Scientist: The target is a DUF4276 family protein from Betaproteobacteria.

Target sequence: MYGVIGEDPSDVETLKVLIRRLANNEKLPVFVKGYSGCGEMLRKGASQLKLFAGKGVVRFVVCYDADRGNPVARELEARQKVWDKALADGIHGECCIVVPIQELEAWILADLSSVSKVITSWTPKDVSSPELINDPKEHLERLSRQHQKPKYIHAVHNQKIAFHLDLAKVAAKCGSFVPLMEFVTN

Starting binder: GRRRRRRREELLEQLERYEQLFERAFRQAFDYYARAKNSPELLRVFLRYKRYFLRQMLRMLEEALEEQ

In silico complex, binder last:
Amino acid sequence: MYGVIGEDPSDVETLKVLIRRLANNEKLPVFVKGYSGCGEMLRKGASQLKLFAGKGVVRFVVCYDADRGNPVARELEARQKVWDKALADGIHGECCIVVPIQELEAWILADLSSVSKVITSWTPKDVSSPELINDPKEHLERLSRQHQKPKYIHAVHNQKIAFHLDLAKVAAKCGSFVPLMEFVTN
Amino acid sequence: GRRRRRRREELLEQLERYEQLFERAFRQAFDYYARAKNSPELLRVFLRYKRYFLRQMLRMLEEALEEQ
């Protein structure tokens, strides 16, 4: 049973799919809360983890984009402001701080052929280093405008695409994905 | 060929960009390590990112060597 918080609803719905796939259990309970940005998540996240704990959750995921910042600093900030605060408030369990570099959409860029399974007019061409792209979401939108319909909309498509991603390929190109994979599969 | 040379040059450019990200992350992480006063959890985070960046740089080098 997992509890996931993140900067927006699209991120946590995408993570829910990924966690279920990594666990090889489509019925795995995954509670999610997406916020309206990182400030709200950092302020309210500890209280949300307590609500999840009240439902029996003992495995937690906090997703905080690197967003062209220092990913080490972002992980430490999320740990201090969310996880450590929740622990001080009496919850117990384990937490994975996930810091997608530069955004969660970098993981989609790692396997663009999976986008074609949701947006069939898409002509996939792999990106060698997705984590070097400063704005992966905008990059996907720009690529989408170069192809036919339907247009890529992250809030609609990300979780559908996540169902098809080759997760080994994502882990090979995106080191920021590996902590989540290890947390769920070990 | 020209296509192979261009591909190799692109991979080496990506390597340089990873090296720049590594340098920035490492300096800022070292500052956090010093402030964390030998916290084992902070050392694990630092080590994970150091391994991650080094692995990506090695991947770029290996791919560049395999271009014909």

Everything said here about structures and binding comes from computation, not measurement.

What does Y52F+R59Q do to the binder?

Colleague: It is predicted to impair binding. In the binder's helix 3, Tyr52 packs against target Ile101, Glu131 and Gly175 and hydrogen-bonds to Glu131, while Arg59 bonds to the backbone of target Ser128. Phenylalanine lacks the hydroxyl and glutamine is shorter than arginine, but the mutant has no reliable pose to show which matters.

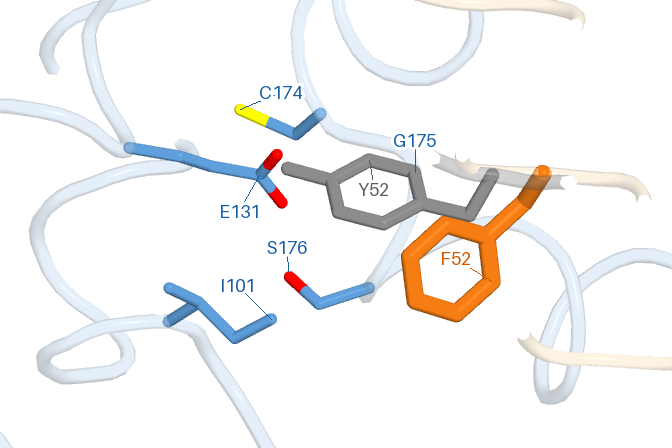
Y52F near target Ile101, Glu131 and Gly175, with the old side chain gray, the new one orange and target residues blue. These views use one predicted model apiece and draw its polar contacts as dashes; a bond that most other predictions lack is treated as absent in the text.

Scientist: And R24L+L42R+R59P+M60Q?

Colleague: Predicted binding is essentially unchanged, so the parent stays. Arg42 packs on target Leu76 as leucine did, and positions 24 and 60 contribute little either way. Pro59 loses the bond to target Ser128, but the pose shifts and binder Gln14 finds new hydrogen bonds, which may compensate.

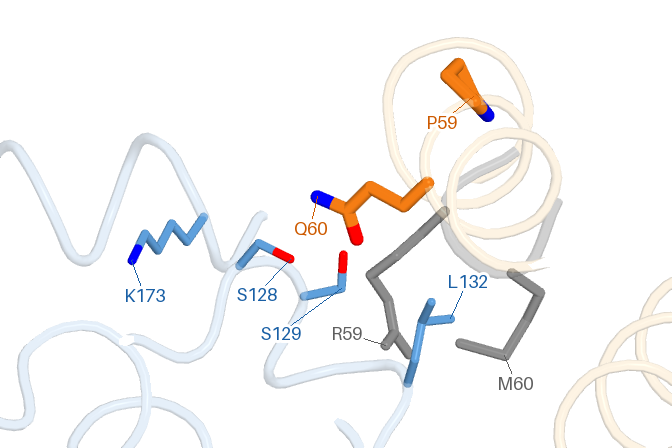
R59P and M60Q near target Ser128, Ser129, Leu132 and Lys173, with the old binder laid onto the new pose.

Scientist: What about A25R+E41Y+Y49H+E63A?

Colleague: The modelled interface deteriorates sharply, leaving no dependable pose. Of these binder positions, only Tyr49 in helix 3 is well engaged, packing on target Pro71, Val72 and Glu75 and hydrogen-bonding to Glu75. Smaller, more polar histidine may cover that patch poorly, though it is not tested alone.

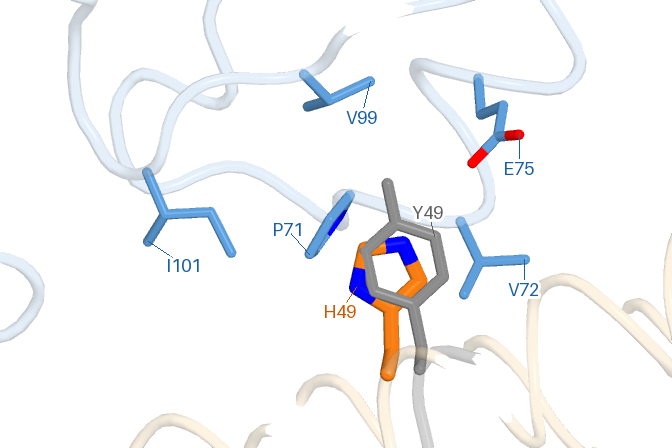
Y49H beside target Pro71, Val72 and Glu75.

Scientist: How does Q14W+R48H fare?

Colleague: It is predicted to impair binding. Binder Gln14, in helix 1, hydrogen-bonds to target Ser129, and Arg48, in helix 3, forms a salt bridge with target Glu75. Bulky tryptophan and short, mostly neutral histidine seem poor replacements, although the mutant's placement is too uncertain to tell.

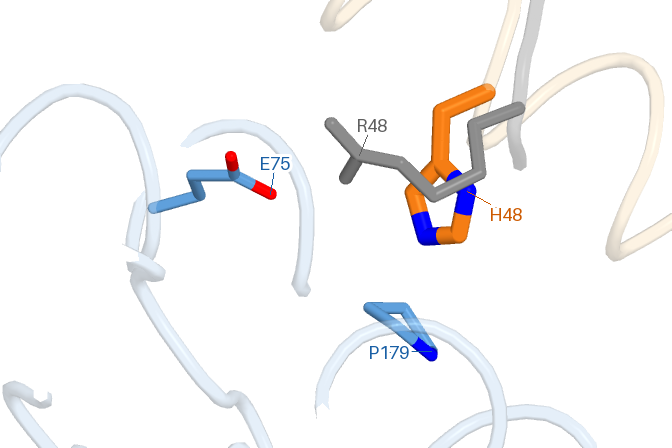
R48H beside target Glu75 and Pro179.

Scientist: What happens with R17Q+Y49W?

Colleague: The modelled interface improves greatly, and this mutant becomes the parent. Gln17 still packs on target Leu132 but gives up arginine's backbone bond. Trp49 keeps the contacts with target Pro71 and Val72 and the bond to Glu75, and also reaches Val99 and Ile101. A larger ring covering more hydrophobic surface is the likely explanation, though the substitutions come together. Binder Phe26 and Tyr32 also settle against target Val72, and Tyr32 bonds to Asn70.

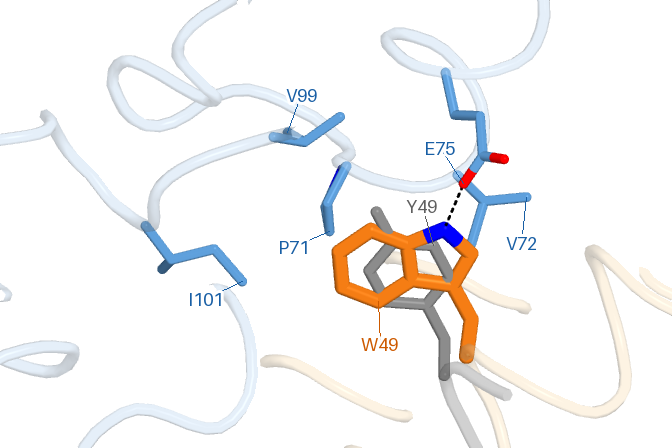
Y49W among target Pro71, Val72, Glu75, Val99 and Ile101.

Scientist: On that parent, what does Y18E+Y32L+R35V+Y52S do?

Colleague: It is predicted to impair binding severely. Glu18 still touches target Leu132, but Leu32, in helix 2, loses tyrosine's contacts with target Asn70, Val72 and Leu76. Little Ser52 only grazes target Gly175, and position 35 was already marginal. The lost packing probably adds up.

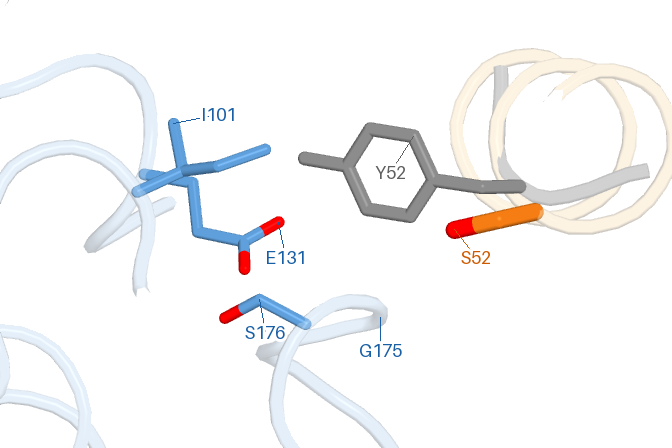
Y52S near target Ile101, Glu131 and Gly175.

Scientist: And L21W+F46V?

Colleague: The modelled interface deteriorates badly. Trp21, in helix 1, gains packing on target Pro71 and Ile101, but Val46, in helix 3, loses most of phenylalanine's contact with target Val72 and Leu76. Binder Tyr32 also loses its hydrogen bond. Either a gap at 46 or crowding at 21 could be responsible.

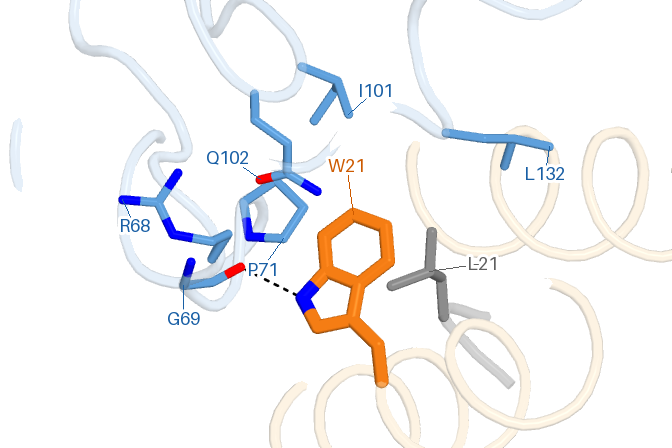
L21W near target Pro71, Ile101 and Leu132.

Scientist: What comes of Q14Y+E41Y+R48T+Y52L?

Colleague: Predicted binding is heavily impaired, and no trustworthy pose emerges. Binder position 41 has no lasting contact in the parent, but the other substitutions replace the side chains bonding to target Ser129, Glu75 and Glu131. Threonine, in particular, cannot form a salt bridge.

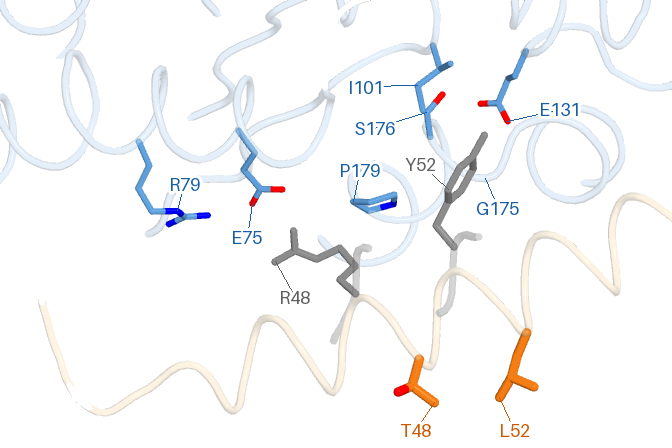
Y52L and R48T near target Glu75, Glu131, Gly175 and Pro179, with the mutant laid onto the parent's pose.

Scientist: How about Q14E+Y52I?

Colleague: The modelled interface holds about level, and the parent is kept. Glu14 hydrogen-bonds to target Ser128 as well as Ser129. Ile52 leaves target Ile101 and Glu131 to pack on Gly175 and Pro179, while binder Tyr18 picks up a bond to Glu131. In this combination, the ring at 52 is dispensable.

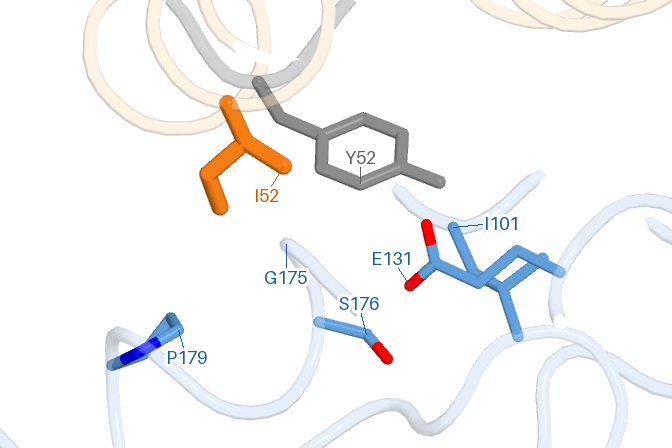
Y52I near target Ile101, Glu131, Gly175 and Pro179.

Scientist: What does A36Q+Q56R give?

Colleague: A large predicted impairment of binding. Binder position 36, in helix 2, stays out of contact. Arg56, in helix 3, bonds to the backbones of target Ser128 and Ala172, where glutamine only brushed the surface. Yet binder Phe26 and Tyr32 leave target Val72, so the new bonds may come at the expense of fit elsewhere.

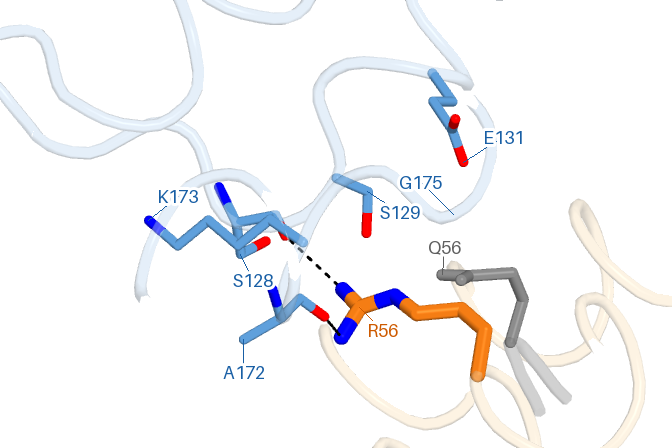
Q56R near target Ser128, Glu131 and Ala172.

Scientist: And Q14F+Q17I+R48H+E63N?

Colleague: The modelled interface deteriorates greatly. The pose shifts, and binder residues 14, 17 and 18 all let go of target Leu132. His48 keeps its packing on target Pro179 but loses the salt bridge, while position 63 remains peripheral. Extra hydrophobicity in helix 1 does not secure it here.

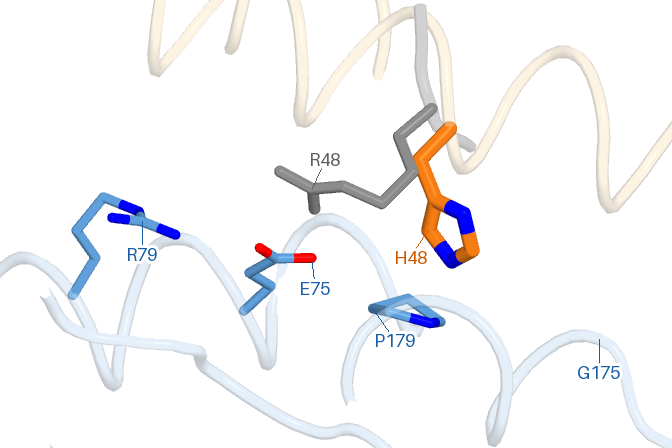
R48H near target Glu75, Arg79 and Pro179.

Scientist: What about F26N+E41K+Q56I+R59I?

Colleague: It is predicted to impair binding drastically, with no credible pose. Asparagine removes the binder ring that packs on target Val72, and the side chain of Ile59 cannot reproduce arginine's bonds to target Ser128 and Ser129. The blame cannot be apportioned.

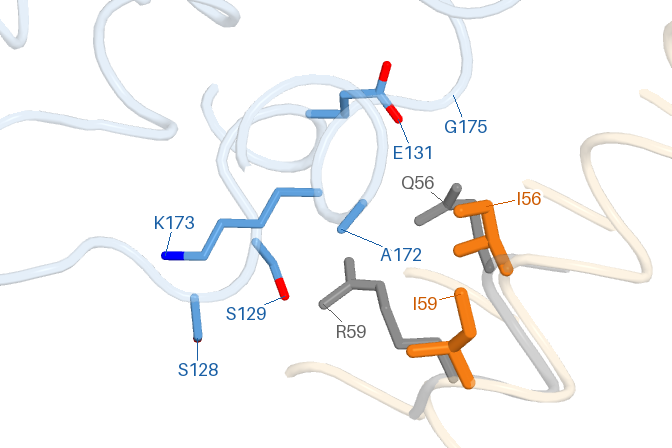
R59I and Q56I near target Ser128, Ser129, Ala172 and Gly175.

Scientist: How does Y32R+R59K turn out?

Colleague: The modelled interface deteriorates steeply. Arg32 keeps target Leu76 and bonds to the Ala73 backbone, but loses Asn70 and Val72, and binder Phe26 leaves Val72 too. Lys59 switches to the backbone of target Ala172. As with leucine at 32, the result suggests that tyrosine's ring and hydroxyl are hard to replace.

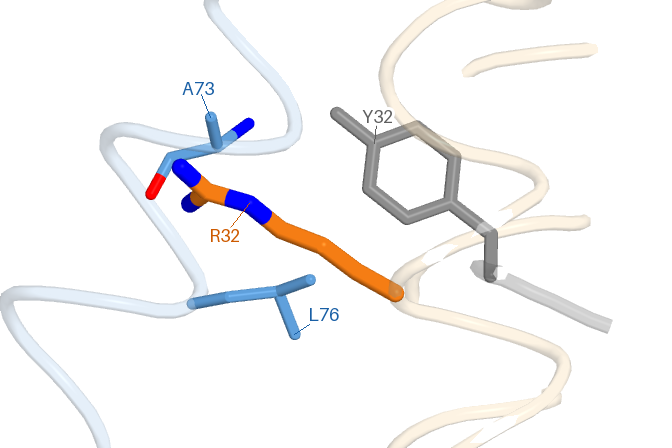
Y32R beside target Ala73 and Leu76, with the old binder laid onto the new pose.

Scientist: And Q14F+Q56R?

Colleague: This pair is predicted to impair binding severely. The pose shifts, Phe14 finds no lasting contact, and binder Gln17 and Tyr18 lose target Leu132. Arg56 merely skims the target. Every mutant so far with an aromatic at 14 fares poorly, perhaps because the target's serines prefer a polar partner.

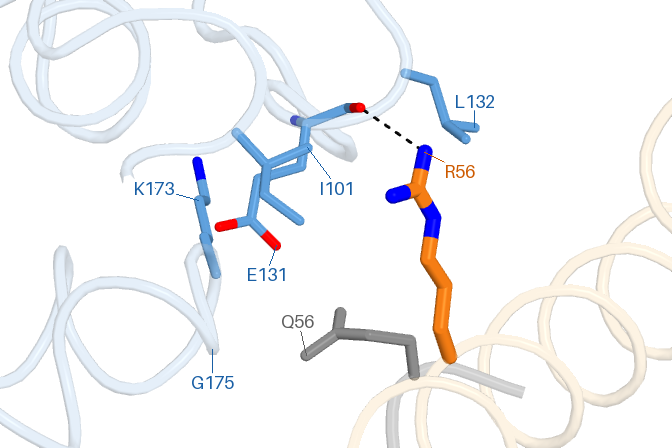
Q56R near target Ile101, Glu131 and Leu132.

Scientist: What does L42R+F46L+R59M+E63A do?

Colleague: The modelled interface deteriorates considerably. Arg42 packs on target Leu76, but Leu46 hardly reaches Val72, and Met59 loses the bonds to the target's serines. Ala63 gives up only a faint contact. As with valine at 46, binder Tyr32 loses its bond to target Asn70, hinting that Phe46 supports this region.

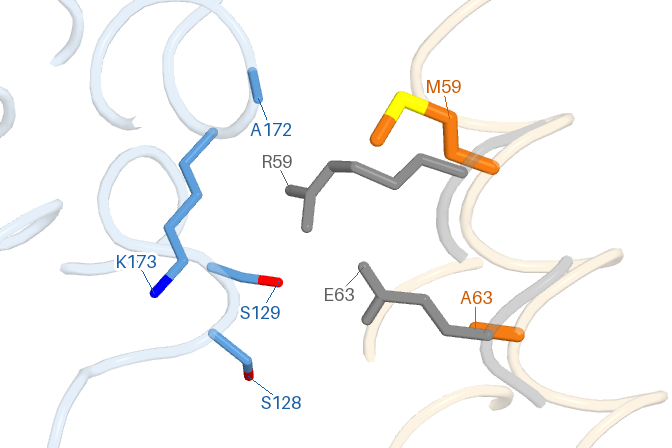
R59M and E63A near target Ser128, Ser129 and Ala172.

Scientist: What about Q14E+R24S+Y52V+E63Y?

Colleague: It is predicted to improve binding, and becomes the parent. Glu14 again bonds to target Ser128 and Ser129, and Val52 packs on target Gly175 and Pro179. Ser24 and Tyr63 make only glancing contact. Binder Ala25 and Phe53 now pack on target Pro71, and Phe53 also on Ile101. Compact valine may allow closer seating than isoleucine, but no substitution is isolated.

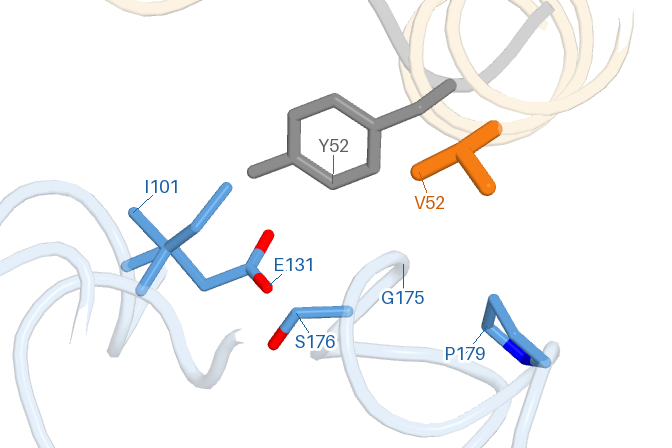
Y52V near target Ile101, Glu131, Gly175 and Pro179.

Scientist: Which design is best overall?

Colleague: This one, carrying Q14E+R17Q+R24S+Y49W+Y52V+E63Y. Its interface is confidently modelled, and its predicted binding is far better than the starting binder's.

Final binder: GRRRRRRREELLEELEQYEQLFESAFRQAFDYYARAKNSPELLRVFLRWKRVFLRQMLRMLEYALEEQ

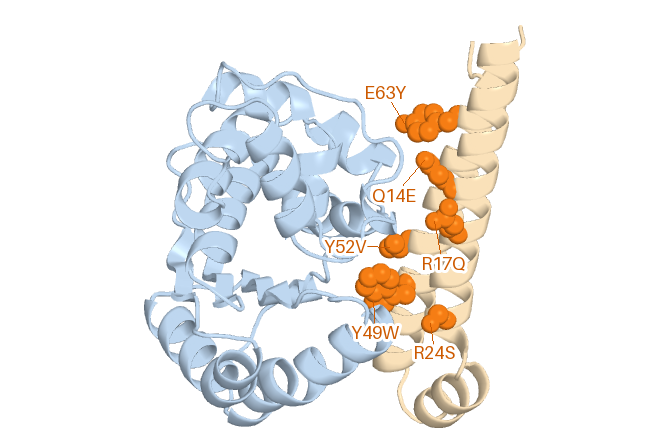
The final complex, with the target pale blue, the binder pale orange and side chains that differ from the start as orange spheres.

Scientist: So what does this target want from a binder?

Colleague: The predictions favor aromatic cover for the target's Pro71, Val72, Leu76, Val99 and Ile101, supplied by binder Trp49, Phe26, Tyr32, Phe46 and Phe53. Trp49 and Tyr32 also hydrogen-bond to target Glu75 and Asn70, respectively.

Around that core, they favor binder Glu14 against target Ser128 and Ser129, Gln17 and Tyr18 on target Leu132, and Arg48 paired with target Glu75. Valine at 52 suits target Gly175 and Pro179, while binder Gln56 and Arg59 bond to the target backbone around Ala172.

They argue against aromatics at binder position 14, arginine at 56, smaller side chains at 46 or 49, and replacing Tyr32 or Arg48. Since every mutant combines substitutions, these preferences remain inferences.